# Nanobody design against a DUF424 family protein

Target, a DUF424 family protein from a Candidatus Aenigmatarchaeota archaeon: MRAQQPNPSDPKKFWCKVYQTKHEVVAAICDEDVLGRTLEDEKFKLTVNRSFYGGLLIGERVALKIMQKVTIGNLMGEHIVEVALRGGFITRENLIFIDGVPHAQFAKLNQR

Starting nanobody: EVQLVESGGGLVQAGGSLRLSCVASGITISDDVLAWYRQPPGNERDWVATIEGGDVYYADSVKGRFTVSRDNAKNTLYLQMNSLEPEDTATYYCWDLETQIWGQGTLVTVSS

The predicted pose of the binder on its target:
């Protein structure tokens, strides 16, 4: 028998950390179950670092609100990428895959 | 100026309860994403709970024991801690997502 996935009706959760710089607000957001994984394929080897993504756990509604407010989003994982696609923050052309895990970044044009 | 001031920490016996307060000024807590964190002695600061609007998310280690609430008239965020255990011993901080401001922290010690 294969192991069963968690109950699919449970809300998806995301790790999020927000960075304030002089001119940018950056949100690093990843799927809950992606944090701490080492991802490796022919182009990349990286660990989904707790220091970069591991701030607080949020739901989809908060993730959307954060993406609306920040100027740069760095997104790692199937579920957060899908949220960002639905919200219009990225397009499928923005996606890359690292060890089968989708990754995208968006940047908003800010008026000075 | 934005400030967050935590209070209500102290010594409590295991199985006991304690309510922490975080009084905010310079922001309106009903409009913001706020969080509780804790830092056990000698350890990194860990996320405890997030509140935004009517949504609250909890770390698994505190779910069912801790409750976040707020009083908008007093611009105050609360953390009700029940069934306290010695591993809940930590300095507790509140944090505001929009401003990235931390409070000074309030120490909770749970004795066995």
């Amino acid at each position: 028998m294969r192991a069963q996935q968690p109950n699919p009706s449970d809300p998806k959760k995301f790790w999020c950390k927000v960075y304030q710089t002089k001119h940018e607000v950056v949100a690093a957001i990843c799927d809950e179950d992606v944090l701490g994984r080492t991802l490796e394929d022919e182009k990349f080897k990286l660990t989904v670092n707790r220091s970069f993504y591991g701030g607080l756990l949020i739901g989809e509604r908060v993730a959307l609100k954060i993406m609306q407010k920040v100027t740069i989003g760095n997104l790692m994982g199937e579920h957060i990428v899908e949220v960002a696609l639905r919200g219009g923050f990225i397009t499928r052309e923005n996606l890359i895959f690292i060890d089968g895990v989708p990754h995208a970044q968006f940047a908003k044009l800010n008026q000075r | 100026e934005v400030q967050l001031v935590e209070s209500g920490g102290g010594l409590v016996q295991a199985g006991g309860s304690l309510r922490l307060s975080c009084v905010a000024s310079g922001i309106t807590i009903s409009d913001d994403v706020l969080a509780w964190y804790r830092q056990p002695p000698g350890n990194e600061r860990d996320w405890v709970a997030t509140i935004e609007g009517g949504d609250v998310y909890y770390a698994d280690s505190v779910k069912g024991r801790f409750t976040v609430s707020r009083d908008n008239a007093k611009n105050t965020l609360y953390l009700q801690m029940n069934s306290l255990e010695p591993e809940d011993t930590a300095t507790y901080y509140c944090w505001d997502l929009e401003t990235q401001i931390w409070g000074q922290g309030t120490l909770v010690t749970v004795s066995s």

The site on the target combined a helical face (R61, V62, K65, I66, K69), strand residues (W15, K17, V18, Q20, V25, L56, L57, I58) and loop residues (K13, G55, G59, V70). It offered hydrophobic surface bordered by positive charges.

All structures and binding effects here are model predictions, and experiments might show something different. Numbering is sequential along each chain, without an antibody scheme. Swaps were made on the binder, each time starting from the best design so far, called the baseline.

## Trial 1: G53S and Q100H

G53 in CDR2 had no steady contact, while Q100 in CDR3 lay against target V18 and hydrogen-bonded to its backbone. Per the model, G53S with Q100H probably lowered affinity. No reliable pose emerged, leaving the cause unclear, and both swaps were dropped.

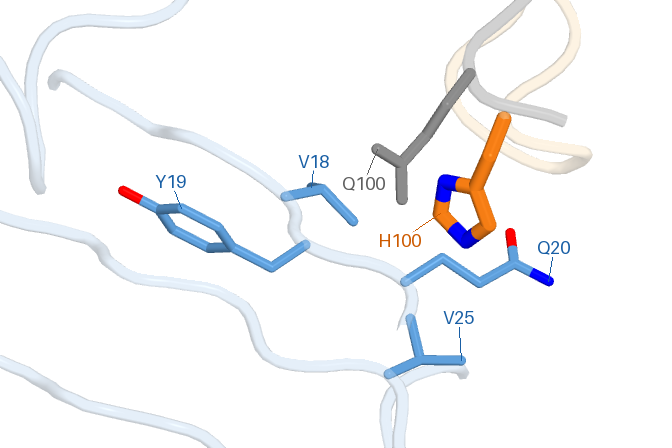
Q100H near target V18, Y19, Q20 and V25, with the old side chain gray, the new one orange and target residues blue. Only one of the repeated predictions is pictured each time, with dashes for its possible hydrogen bonds; the text goes by what most predictions agree on, which may be fewer bonds.

## Trial 2: T50S, D55S and L97F

In CDR2, T50 touched target L56 and hydrogen-bonded to the target L57 backbone, and D55 formed a salt bridge with target R61. L97 in CDR3 rested on target V18 and I66. In the prediction, these swaps made the binder far less sticky. Its placement was uncertain, so none could be singled out, and the baseline stayed.

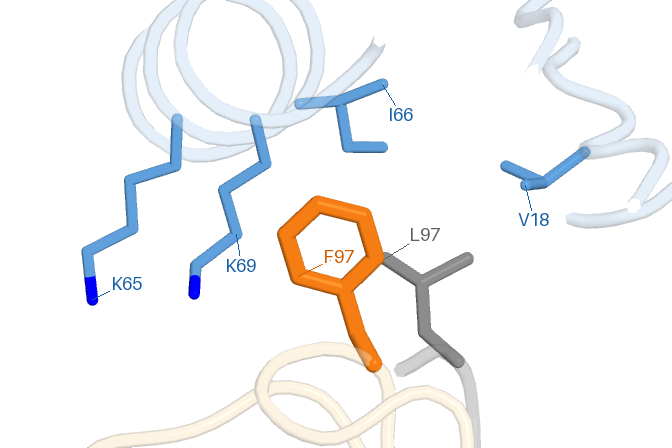
L97F beside target V18, K65, I66 and K69.

## Trial 3: E98D and Q100F

E98 in CDR3 formed a salt bridge with target K69, and Q100 held target V18. Predicted binding strength for the E98D and Q100F variant was higher than for the baseline, so both were carried forward.

The shorter D98 touched target K65 and K69, and its salt bridge moved to K65. F100 gave up the backbone hydrogen bond but spread across target V18, Q20, V25 and K69. Elsewhere, binder W47 gained target G55 and W95 gained target V18, while Y37 lost target G55 and T50 lost its hydrogen bond. Burying the ring against nonpolar surface plausibly helped, though neither swap was tested alone.

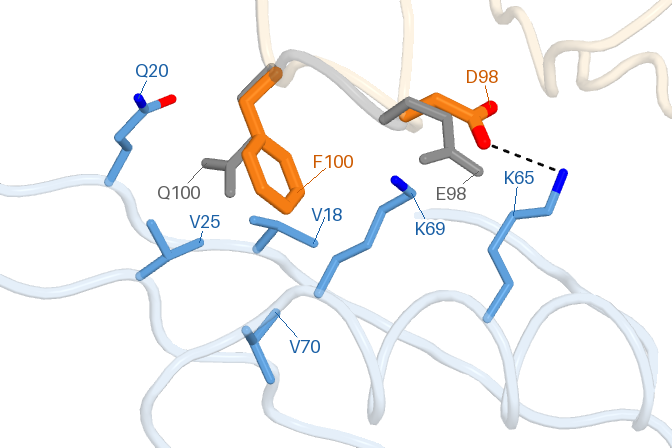
Q100F and E98D near target V18, Q20, V25, K65 and K69, with the old binder laid onto the new pose.

## Trial 4: L97F and F100L

L97 now rested on target I66, and F100 covered the patch around target V18 and V25. Relative to the baseline, L97F with F100L was predicted to bind far worse and was dropped. F97 touched target I66 and K69, but L100 reached only target Q20, and D98 no longer packed against target K65. Leucine may have been too small to replace the ring.

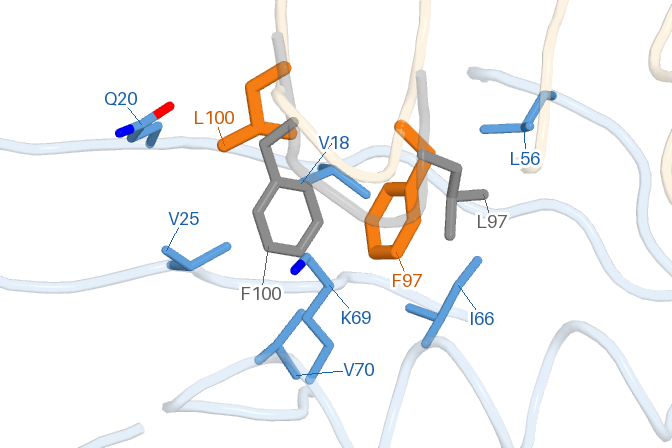
F100L and L97F among target V18, Q20, V25, I66 and K69.

## Trial 5: W95R and F100P

W95 in CDR3 lay against target V18 and L56, sharing V18 with F100. Per the model, W95R with F100P probably lowered affinity sharply, and the baseline stayed. There was no dependable pose. Trading two aromatics for a charge and a backbone-constraining proline likely suited this hydrophobic patch poorly.

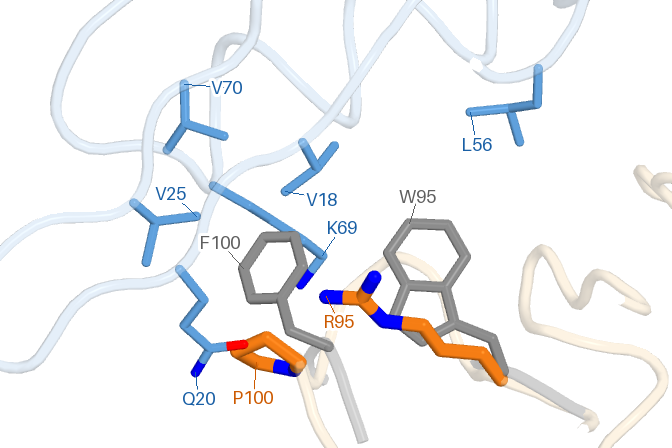
F100P and W95R near target V18, V25 and L56, with the variant laid onto the earlier design's pose.

## Trial 6: D98H and F100L

D98 paired with target K65, and both it and F100 touched target K69. D98H with F100L rendered the modelled binder much less sticky, and neither was kept. The complex could not be placed confidently. A charge and the phenyl ring had gone together, so their effects could not be separated.

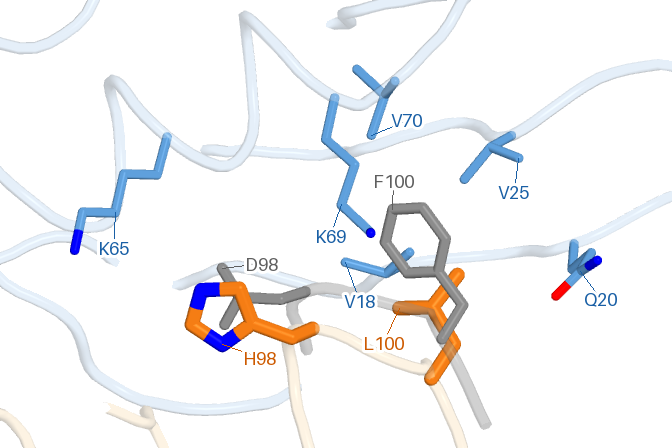
F100L and D98H beside target V18, V25, K65 and K69.

## Trial 7: D98P and F100V

The same positions changed, with D98 against the target's helical lysines and F100 over its V18 patch. Computed binding strength for D98P with F100V was far lower than for the baseline, which stayed. No trustworthy pose resulted. Proline may have distorted CDR3, and valine would cover less surface than phenylalanine.

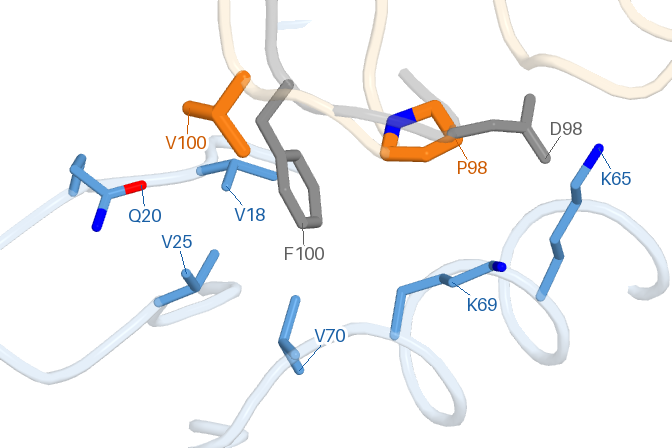
F100V and D98P near target V18, V25, K65 and K69.

## Trial 8: D55E and D98Y

D55 had no steady contact in this baseline, while D98 bridged to target K65. Relative to the baseline, D55E with D98Y was expected to bind about the same, and it was not adopted.

E55 stayed free, and Y98 lay against target K65 and K69 without a salt bridge. T50 regained its hydrogen bond, while E52 lost its bridge to target R61 and F100 lost target K69. A charge at 98 thus seemed dispensable, perhaps because tyrosine could pack along the lysines' hydrocarbon stems.

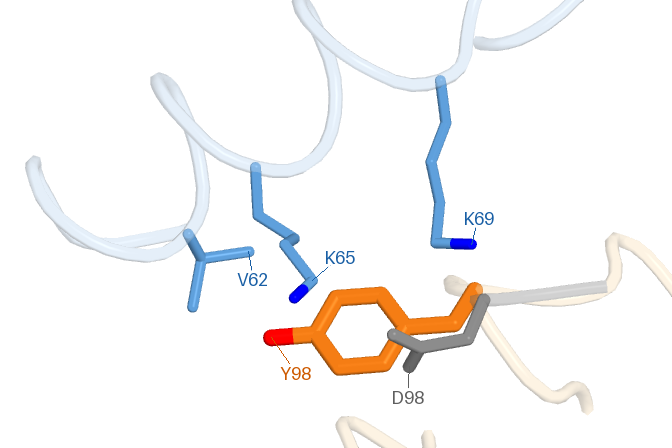
D98Y beside target V62, K65 and K69.

## Trial 9: T50W and F100L

T50 touched target L56, and F100 spanned target V18, Q20, V25 and K69. Per the model, T50W with F100L probably weakened binding greatly, so both were dropped. The pose was unresolved. Tryptophan may have crowded position 50, but F100L could also have been responsible.

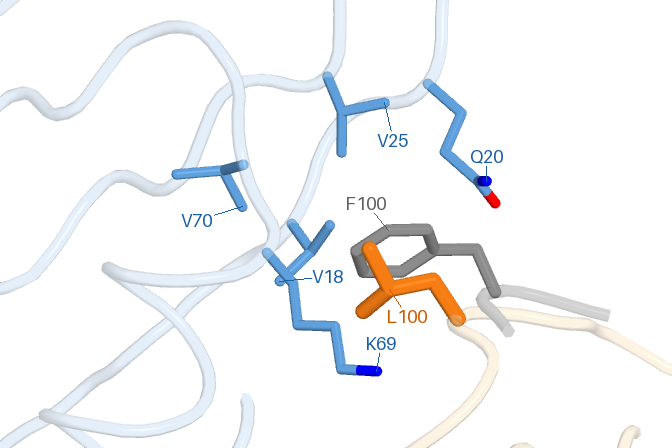
F100L near target V18, Q20, V25, K69 and V70.

## Trial 10: Y57W and F100L

Y57 in CDR2 lay on target K13, L57 and I58, and F100 on the target's V18 patch. Y57W with F100L made the binder far less sticky in the prediction, with no reliable pose, and the baseline stayed. F100L had now accompanied large losses with several different partners, which made it the likely common cause.

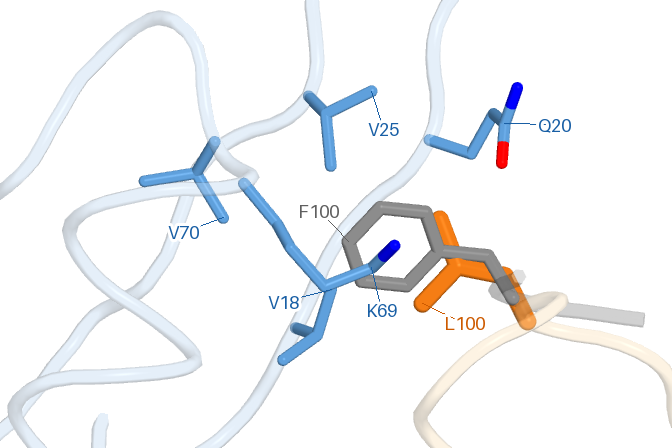
F100L against target V18, Q20, V25, K69 and V70.

## Trial 11: E52D and Y57M

E52 in CDR2 bridged to target R61 and touched target V62, while Y57 covered target K13, L57 and I58. Predicted binding strength for E52D with Y57M was higher than for the baseline, and both were carried forward.

D52 kept the same partners with a shorter side chain, and M57 lay on target L57 and I58. The contacts did not explain the gain. A less mobile acid or a pliable methionine may have fitted more easily.

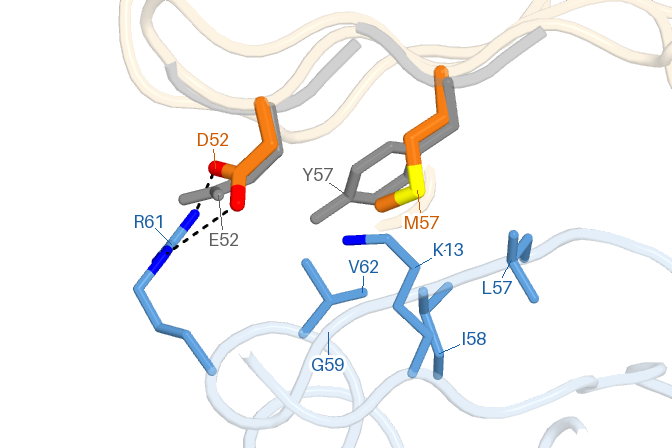
Y57M and E52D among target K13, L57, I58, R61 and V62.

## Trial 12: L97Y and F100N

L97 now touched target K65 and I66, and F100 touched target V18, V25 and K69. Relative to the baseline, L97Y with F100N was predicted to bind far worse and was dropped. No firm pose was found. Both swaps brought polar groups to largely nonpolar contacts, a possible reason for the loss.

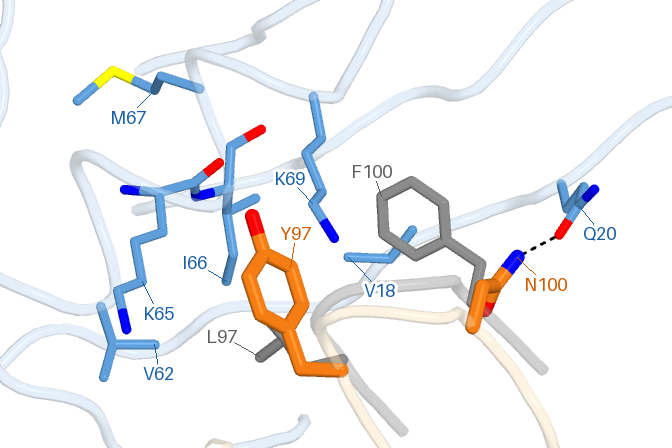
L97Y and F100N near target V18, Q20, K65, I66 and K69.

## Trial 13: T50Y, M57I and F100W

T50 only grazed target L56, M57 lay on target L57 and I58, and F100 sat over target V18, V25 and K69. Per the model, these swaps probably lowered affinity by a wide margin, and none was kept.

Y50 reached target V62, I57 had no steady contact, and W100 touched target V18, K69 and V70 but not V25. Binder E44 gained a salt bridge to target K17, but W95 lost target V18 and D98 lost target K69. The larger rings may have pushed the binder out of register.

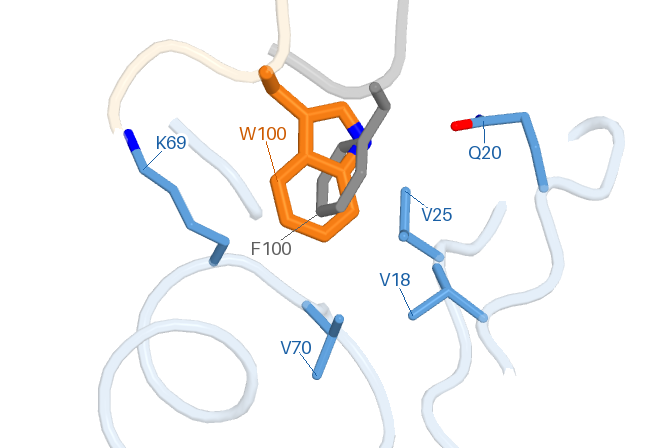
F100W beside target V18, Q20, V25, K69 and V70.

## Trial 14: D52A and M57W

D52 paired with target R61 and touched target V62, and M57 rested on target L57 and I58. D52A with M57W left the modelled binder much less sticky, so the baseline stayed. The pose was uncertain. Alanine cannot form the salt bridge, and tryptophan may have been too bulky, so either could have contributed.

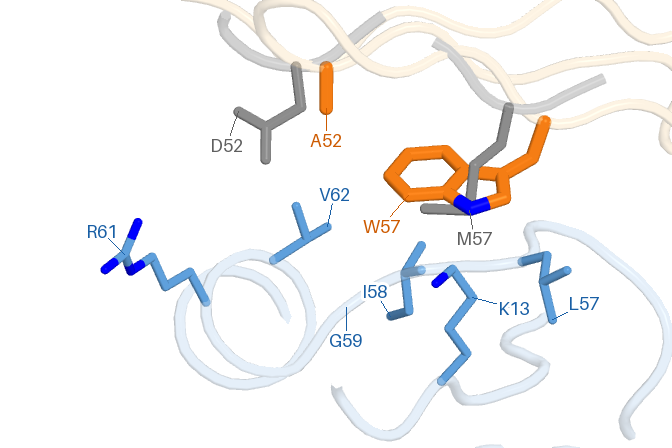
M57W and D52A near target L57, I58, R61 and V62.

## Trial 15: W95F and F100N

W95 and F100 both contacted target V18, with F100 extending to target V25 and K69. Computed binding strength for W95F with F100N was far lower than for the baseline, and both were dropped. F95 made no steady contact, N100 only brushed target Q20, and D98 lost target K69. The smaller side chains apparently left the V18 patch uncovered.

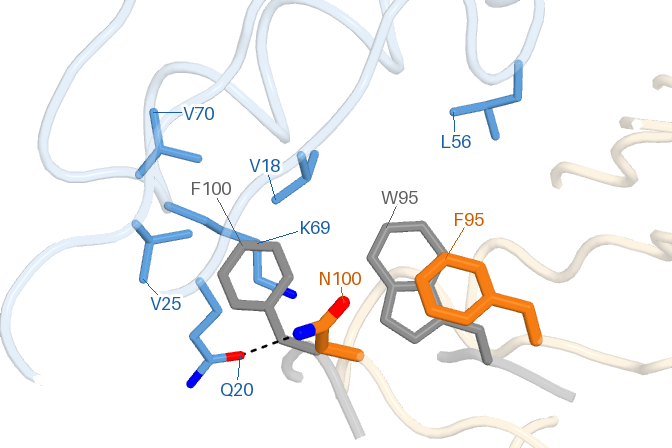
F100N and W95F near target V18, Q20, V25 and L56.

## Trial 16: V33T, L34I and D55K

V33 in CDR1 touched target V62 and K65, while L34 and D55 had no steady contact. Relative to the baseline, V33T with L34I and D55K was predicted to bind better, and all three were kept.

T33 stayed on target V62 and added a hydrogen bond to target K65, while I34 and K55 remained free. Threonine has valine's shape with a hydroxyl, which plausibly suited this boundary between nonpolar and charged surface, though the swap was not isolated.

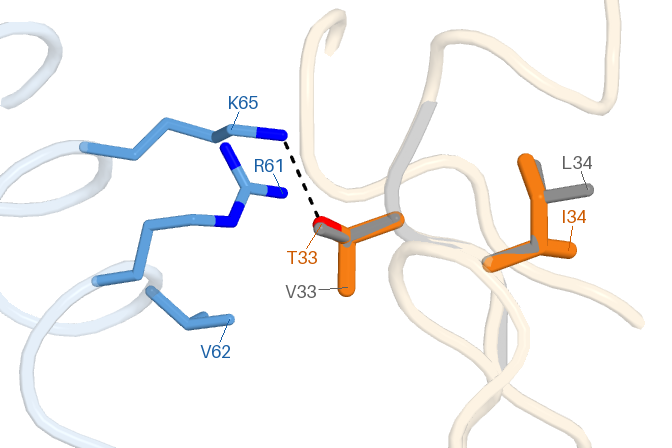
V33T and L34I near target R61, V62 and K65.

## The final design

The best design came from trial 16 and carried V33T, L34I, E52D, D55K, Y57M, E98D and Q100F. It had a confidently modelled interface and was predicted to bind far better than the start.

Final sequence: EVQLVESGGGLVQAGGSLRLSCVASGITISDDTIAWYRQPPGNERDWVATIDGGKVMYADSVKGRFTVSRDNAKNTLYLQMNSLEPEDTATYYCWDLDTFIWGQGTLVTVSS

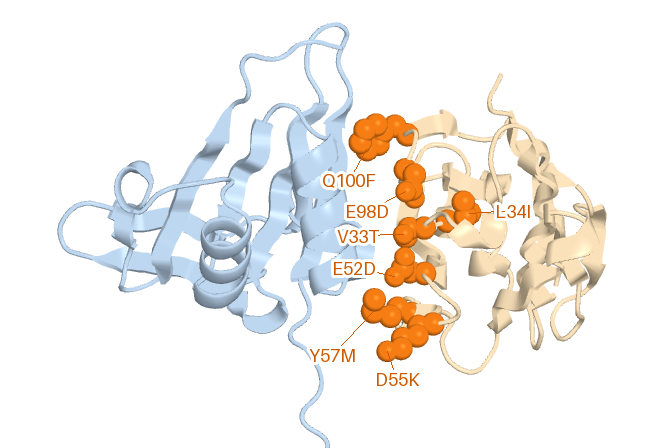
The final complex, with the target pale blue, the binder pale orange and side chains that differ from the start as orange spheres.

## What this target wants

The predictions favored a hydrophobic core. Binder F100 covered target V18, Q20, V25 and K69, supported by W95 on target V18 and L97 on target K65 and I66. Framework W47, never varied, lay on target W15, G55, L56 and L57, and flexible M57 met target K13, L57 and I58.

Along the positive helix, they favored short acidic or polar side chains: D52 for target R61, T33 for target K65, and D98 for target K65 and K69. Tyrosine was also tolerated at 98, and position 55 accepted either charge.

The predictions argued most consistently against replacing F100, whether with smaller residues or tryptophan. They also disfavored designs with aromatics at 50 or 97, tryptophan or isoleucine at 57, proline in CDR3, or loss of W95 or the acid at 52. Every swap came with others, so these preferences remain inferences.